A nanobody against a Terrabacteria DNA repair protein

The starting design was a 121-residue nanobody that sat against a mostly helical patch of a DNA repair protein from the Terrabacteria group. All structures and binding effects described here were computed, and none was measured.

Target sequence, possibly a single domain of the protein: MAATTSQAVSALPFTGNPEADRLLVDEPLALLIGFVLDQQIQLQMAFSGPLELKRRIGSLDAGRIAAMDPATLEEAFRRRPALHRFPGSMGRRTQELCAALVRDYGGDPSRVWNEARDGRDLKARLLGLPGIGEMKAATLVAILTRRLGVRPPGWEDVLPKHPTLGDVDSPEALTRYQEGKRAHKAEIRAQQAESGRRK

Starting nanobody: EVQLVESGGGVVQPGGSLRLSCAASGFTFSRYAMSWVRQAPGKGPEWVSYILSFVDYTRYADSVKGRFTISRDNSKNTLYLQMNSLRPEDTALYYCAKPTLDGFYYDFDLSSQGTLVTVSS

Modelled complex:
Amino acid sequence: MAATTSQAVSALPFTGNPEADRLLVDEPLALLIGFVLDQQIQLQMAFSGPLELKRRIGSLDAGRIAAMDPATLEEAFRRRPALHRFPGSMGRRTQELCAALVRDYGGDPSRVWNEARDGRDLKARLLGLPGIGEMKAATLVAILTRRLGVRPPGWEDVLPKHPTLGDVDSPEALTRYQEGKRAHKAEIRAQQAESGRRK
Amino acid sequence: EVQLVESGGGVVQPGGSLRLSCAASGFTFSRYAMSWVRQAPGKGPEWVSYILSFVDYTRYADSVKGRFTISRDNSKNTLYLQMNSLRPEDTALYYCAKPTLDGFYYDFDLSSQGTLVTVSS
């Protein structure tokens, strides 16, 4: 009866593909893998990767991936269309993430946030995952708390103070977010160039 | 070519200890989860233990838990099994194994010779 009070969404609108967008909510490992892949490629490609990986290997299961033949996993990343510009490195990083999830969370990725005692613990748990640095951990906090209803005590204290994917609730919002991010980078570059000229 | 060469087996009395080694070549050992599998006379293969590649994480069959310890030395491409408090039912050919396509830790490449452990009084 109280399902609507969770305010949890059924999809994250990051890819333009409804099935991929739903997978990011339905399978916690897909969300985490998307963040691992979100480097040196388009955001839409990174977050589309988990669905295609699932199709290629049959399931997204941390225990299976952690123990899987690394050459077989790399081929799943490399097969055309490749899931990333660097399929060998990304296969390795995905396997490292899954191994950590096996060691620390019994192979259940949802325990990373469902067992968090408070906001600080939530952020620390995310930051401790291989391939998840400060910016990715902050963005995951925003997604988990704002969109997925994961709100341990003190969650407000660890929210990033700048726009993130946690603010994206539609394809149009994604476009605006990406445009704003490009404009901000251009402004910073202009400020750096002006500062260099004056000195 | 992938090669796994087991050694360290022998005849030992109940309660004794043995340390098995598995020399690996032909693949990047440090990237692979590794297993020990054993096969007693007249029985099918039995998974014994595995160790993951990227983290310090091991698992054991209930029949050996507390008595056996799996370890690896990636700099030597070698897998180990320390067997303590050995029992007659531990008598078997012992094999090391690397993972196959679907991630099982045993059964998939037992083409090596193995190393025989015999526990008898």

Residues are numbered sequentially along each chain, without an antibody numbering scheme. On one side of the site, binder Leu52, Phe54, Val55 and Tyr57 covered the target helix running from Arg92 to Arg103. On the other, binder Ala33 rested on target Ala67, Pro99 on the target loop of Met68 and Asp69, and Leu101 on target Thr72. Target Asp69 formed a hydrogen bond with binder Tyr32 and a salt bridge with binder Lys98. Each variant was made by editing the baseline, the best nanobody so far, and was compared with it.

Valine 55 to lysine, with aspartate 102 to serine, was expected to hurt binding greatly. Val55 had lain against target Ala99 and Arg103, while Asp102 had only grazed target Arg64. The variant could not be placed reliably on the target. A positive lysine beside Arg103 may have been repelled, although the effects of the two edits could not be separated.

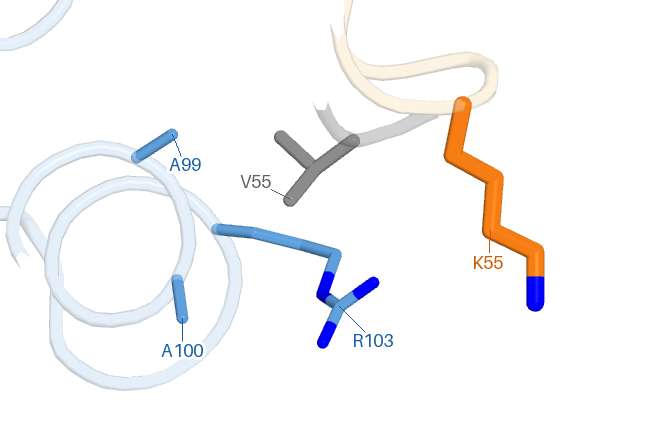
Valine 55 to lysine is overlaid on the earlier pose, with the old side chain gray, the new one orange, and target Ala99, Ala100 and Arg103 blue. Dashes in these pictures mark polar contacts in a single prediction; the description keeps to bonds found in a majority of the models.

Alanine 33 to valine and leucine 52 to valine were together expected to hurt severely. Both original residues had touched target Ala67, and Leu52 had also reached target Ala66, Ala99 and Val102. No dependable binding position emerged. Valine branches close to the backbone, so it could have crowded the first site, fallen short at the second, or both.

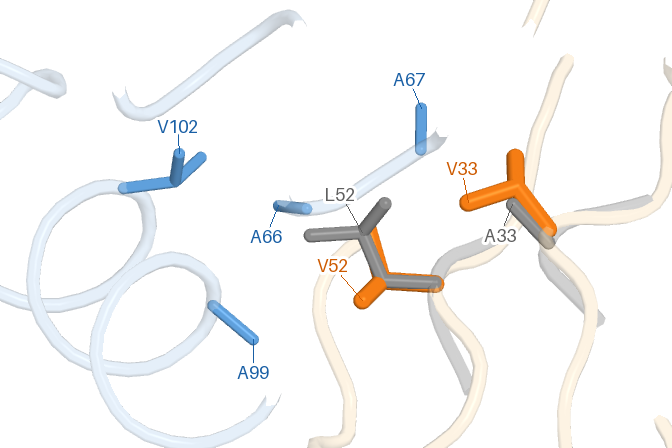
Alanine 33 to valine and leucine 52 to valine are overlaid on the earlier pose beside target Ala66, Ala67, Ala99 and Val102.

Phenylalanine 104 to valine, with tyrosine 106 to phenylalanine, was expected to help. Neither original ring had made steady contact, whereas Phe106 settled against target Ala67 and Val104 brushed it. A ring without a hydroxyl plausibly suited the alanine's methyl group, and a smaller neighbor may have made room, but neither edit was tested alone. Both entered the baseline.

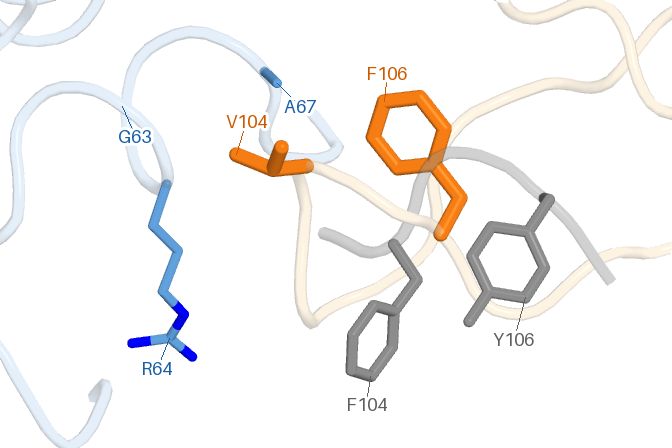
Phenylalanine 104 to valine and tyrosine 106 to phenylalanine appear near target Arg64 and Ala67, with the old binder overlaid on the new pose.

Leucine 101 to glutamate was expected to hurt substantially. The leucine had leaned on target Thr72, and with glutamate the binding position became uncertain. Exchanging a hydrophobic side chain for a negative one near target Asp69 was a likely cause.

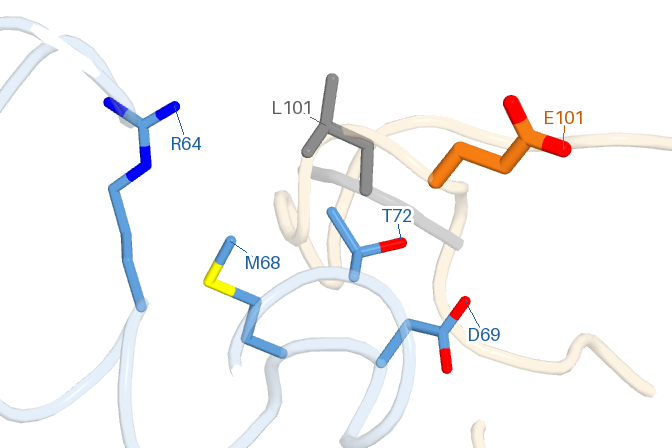
Leucine 101 to glutamate is shown with target Arg64, Met68, Asp69 and Thr72.

On its own, leucine 52 to valine was expected to hurt greatly. Leucine had bridged two target helices, touching Ala66 and Ala67 on one and Ala99 and Val102 on the other, and the variant found no convincing fit. Because valine is also hydrophobic, the result suggested that reach and shape mattered here.

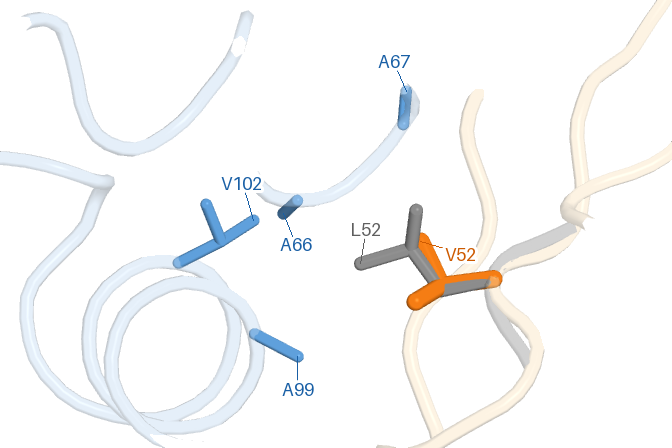
Leucine 52 to valine is superimposed on the earlier pose among target Ala66, Ala67, Ala99 and Val102.

The next variant combined tyrosine 32 to asparagine with alanine 33 to phenylalanine, a pairing expected to hurt badly. Tyr32 had covered target Asp69 and Pro70, next to the contact between Ala33 and target Ala67. The new contacts could not be assigned. Either losing the broad tyrosine surface or forcing a ring into alanine's space could have been responsible.

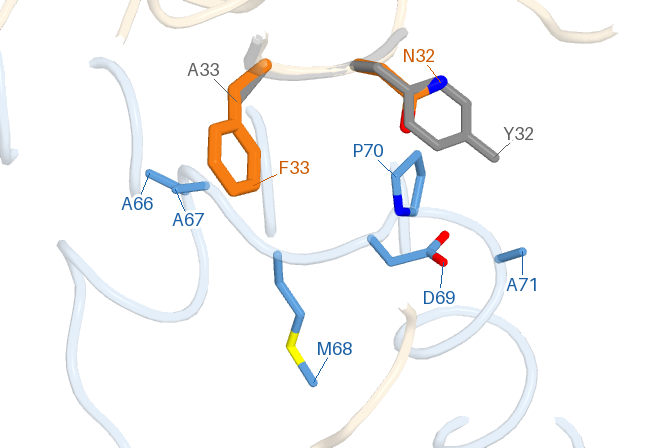
Tyrosine 32 to asparagine and alanine 33 to phenylalanine are overlaid on the earlier pose near target Ala67, Asp69 and Pro70.

Tyrosine 57 to histidine, with valine 104 to tyrosine, was expected to hurt by a wide margin. Tyr57 had rested on target Val102 and Arg103, and Val104 had lightly touched target Ala67. The variant had no reliable orientation. Histidine may have offered too little hydrophobic surface, or the new tyrosine may have been too bulky.

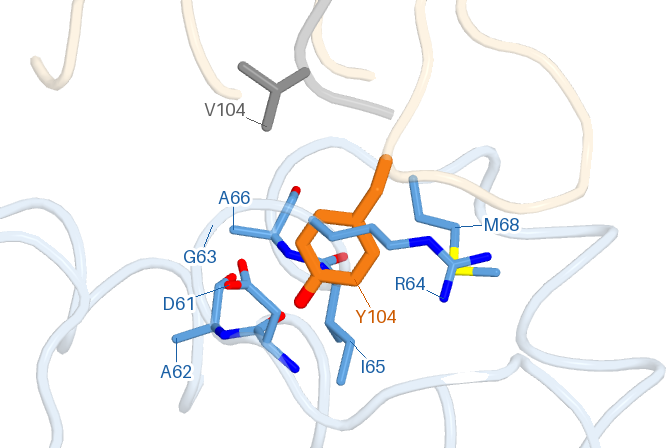
Valine 104 to tyrosine is superimposed on the earlier pose near target Asp61, Gly63, Arg64 and Met68.

Changing valine 55 to alanine and tyrosine 57 to phenylalanine was expected to hurt severely. The original pair had flanked target Arg103 and also met target Ala99 and Val102. Trimming them left no trustworthy complex, and whether the missing methyl groups or the missing hydroxyl mattered more remained unresolved.

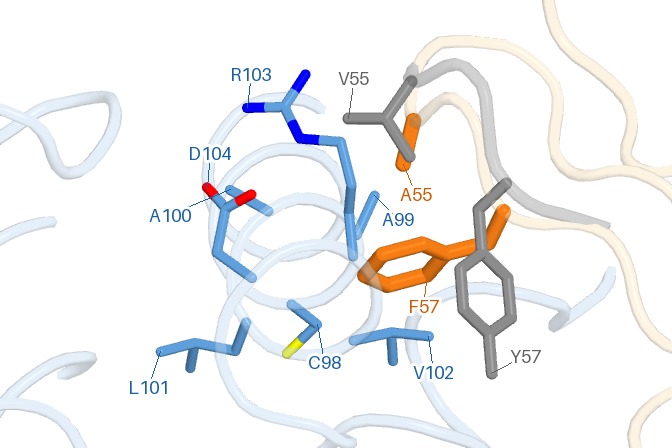
Valine 55 to alanine and tyrosine 57 to phenylalanine are overlaid on the earlier pose beside target Ala99, Val102 and Arg103.

Alanine 33 to leucine, as a single edit, was expected to hurt greatly. Alanine had sat directly against target Ala67, and the leucine variant could not be positioned with confidence. This implied room for only a small side chain, consistent with the earlier pairs that placed valine or phenylalanine here.

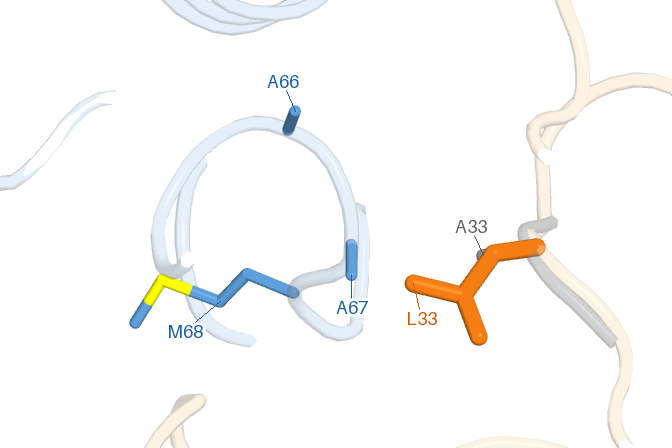
Alanine 33 to leucine is superimposed on the earlier pose beside target Ala66, Ala67 and Met68.

Serine 53 to proline was expected to help. Serine had made no lasting contact, and proline only skimmed target Ala66 and Ala99. Elsewhere, binder Tyr105 came to rest on target Ala67, while binder Leu101 lost its packing against target Thr72. Proline restricts the backbone and may have steadied the loop carrying binder Leu52 and Phe54. The edit was carried forward.

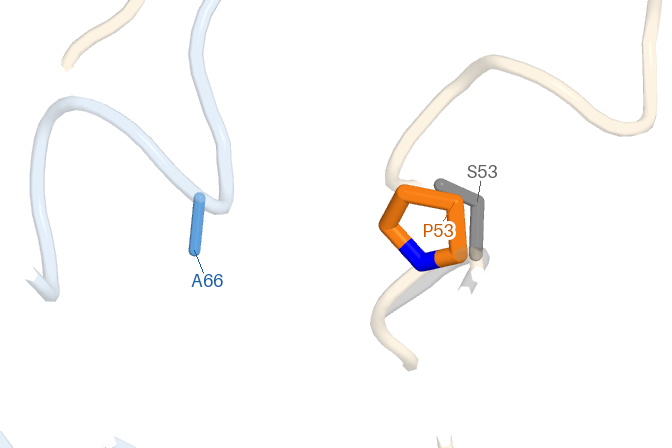
Serine 53 to proline is shown beside target Ala66.

Proline 99 to tyrosine was expected to hurt substantially. In this baseline the proline had made only light contact with target Ala67, Met68 and Asp69, yet its replacement left the binding position unclear. Those contacts hardly explained so large an effect; altered loop shape or crowding might have.

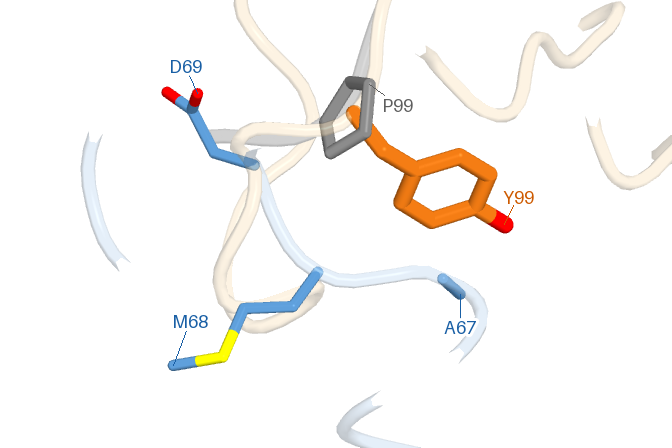
Proline 99 to tyrosine is overlaid on the earlier pose near target Ala67, Met68 and Asp69.

Together, leucine 101 to histidine and aspartate 102 to tryptophan were expected to hurt badly. Leu101 had formed a backbone hydrogen bond with target Thr72, and Asp102 had grazed target Arg64 and Met68. No credible arrangement emerged, perhaps because the rings distorted the loop or because a negative charge near Arg64 was lost.

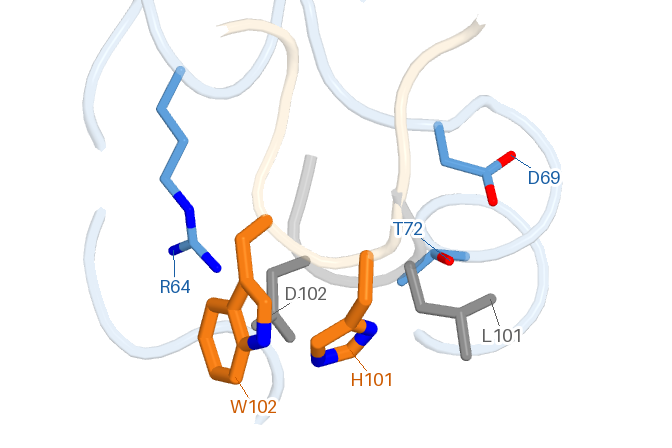
Leucine 101 to histidine and aspartate 102 to tryptophan appear with target Arg64, Asp69 and Thr72.

Valine 55 to phenylalanine was expected to hurt severely. Valine had fitted against target Ala99 and Arg103, whereas the variant lacked a dependable placement. The ring was probably too large. Alongside the paired edits to lysine and alanine, this suggested a preference for a compact, branched hydrophobic residue.

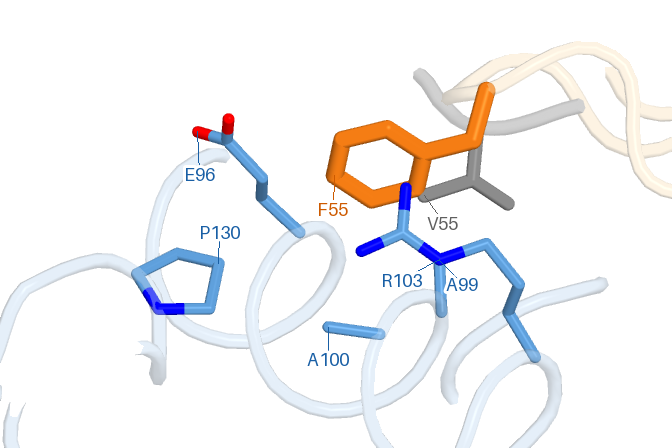
Valine 55 to phenylalanine is shown with target Glu96, Ala99, Ala100 and Arg103.

Valine 104 to tryptophan was expected to hurt, though less drastically. Valine had by now only brushed target Arg64. Tryptophan lay firmly against that arginine, but binder Leu52 lost its contact with target Ala99. The gain at the edge may have shifted the nanobody away from more valuable central packing.

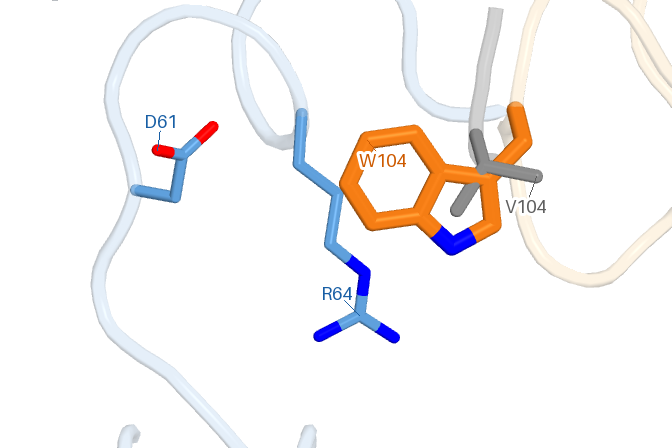
Valine 104 to tryptophan is shown beside target Asp61 and Arg64.

Arginine 31 to glycine, with aspartate 56 to asparagine, was expected to hurt greatly. Arg31 had pressed against target Pro70 and Arg92, despite sharing the latter's charge, and Asp56 had just reached target Arg103. The variant's position was uncertain. Any relief from repulsion was apparently outweighed, possibly by lost packing, a looser backbone or weaker attraction to Arg103.

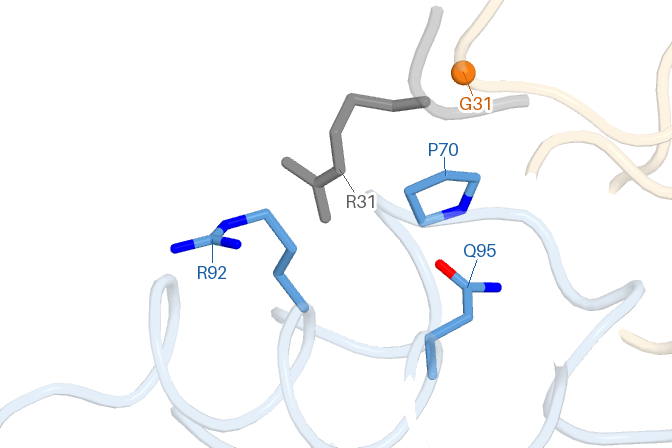
Arginine 31 to glycine appears with target Pro70, Arg92 and Gln95.

Pairing alanine 33 to tyrosine with proline 99 to lysine was expected to hurt by a wide margin. Ala33 had abutted target Ala67, and Pro99 had skimmed target Ala67 through Asp69. No reliable complex resulted. Both edits added bulk where larger residues had already fared poorly, making crowding a reasonable explanation.

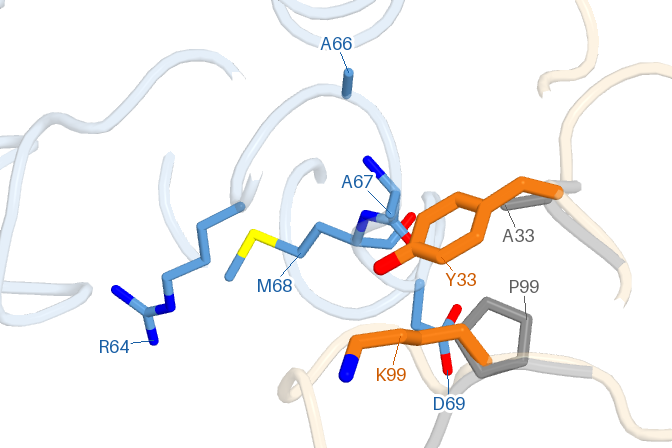
Alanine 33 to tyrosine and proline 99 to lysine are overlaid on the earlier pose near target Ala67, Met68 and Asp69.

Leucine 101 to proline was expected to help. The backbone hydrogen bond to target Thr72 was present before and after, so the contacts did not explain the gain. Proline may have held the loop in a suitable shape without adding the polarity of glutamate or histidine. The edit was kept.

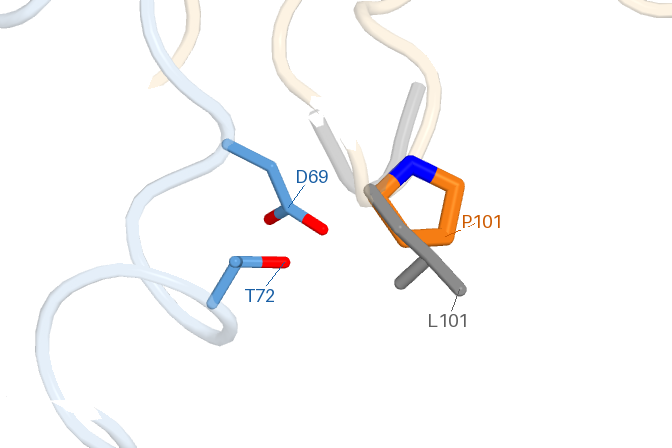
Leucine 101 to proline is shown with target Asp69 and Thr72.

That variant was the best design overall: EVQLVESGGGVVQPGGSLRLSCAASGFTFSRYAMSWVRQAPGKGPEWVSYILPFVDYTRYADSVKGRFTISRDNSKNTLYLQMNSLRPEDTALYYCAKPTPDGVYFDFDLSSQGTLVTVSS

It carried serine 53 to proline, leucine 101 to proline, phenylalanine 104 to valine and tyrosine 106 to phenylalanine. Relative to the start, these edits together were expected to help binding greatly, although confidence in the modelled interface was moderate.

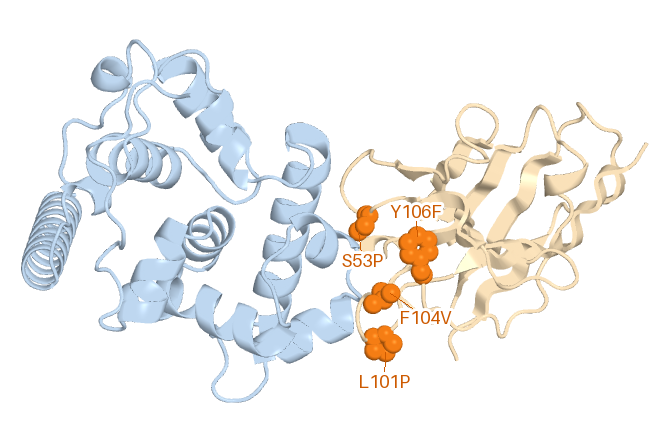
The whole final complex is shown with the target pale blue, the binder pale orange and the side chains that differ from the start as orange spheres.

For this target, the predictions favored a closely fitted, largely hydrophobic binder surface. Leu52 bridged the helices, with aromatic Phe54 and Tyr57 and compact Val55 lying along target Arg92 to Arg103. A small Ala33 and an aromatic Tyr105 met target Ala67, Tyr32 hydrogen-bonded to target Asp69, and Pro99 fitted against the target loop. Proline was also preferred at binder positions 53 and 101, plausibly for loop shape, and Val104 and Phe106 were favored as a pair. The predictions argued against added bulk at binder positions 33, 55, 99 and 104, a shorter side chain at 52, and a negative charge at 101.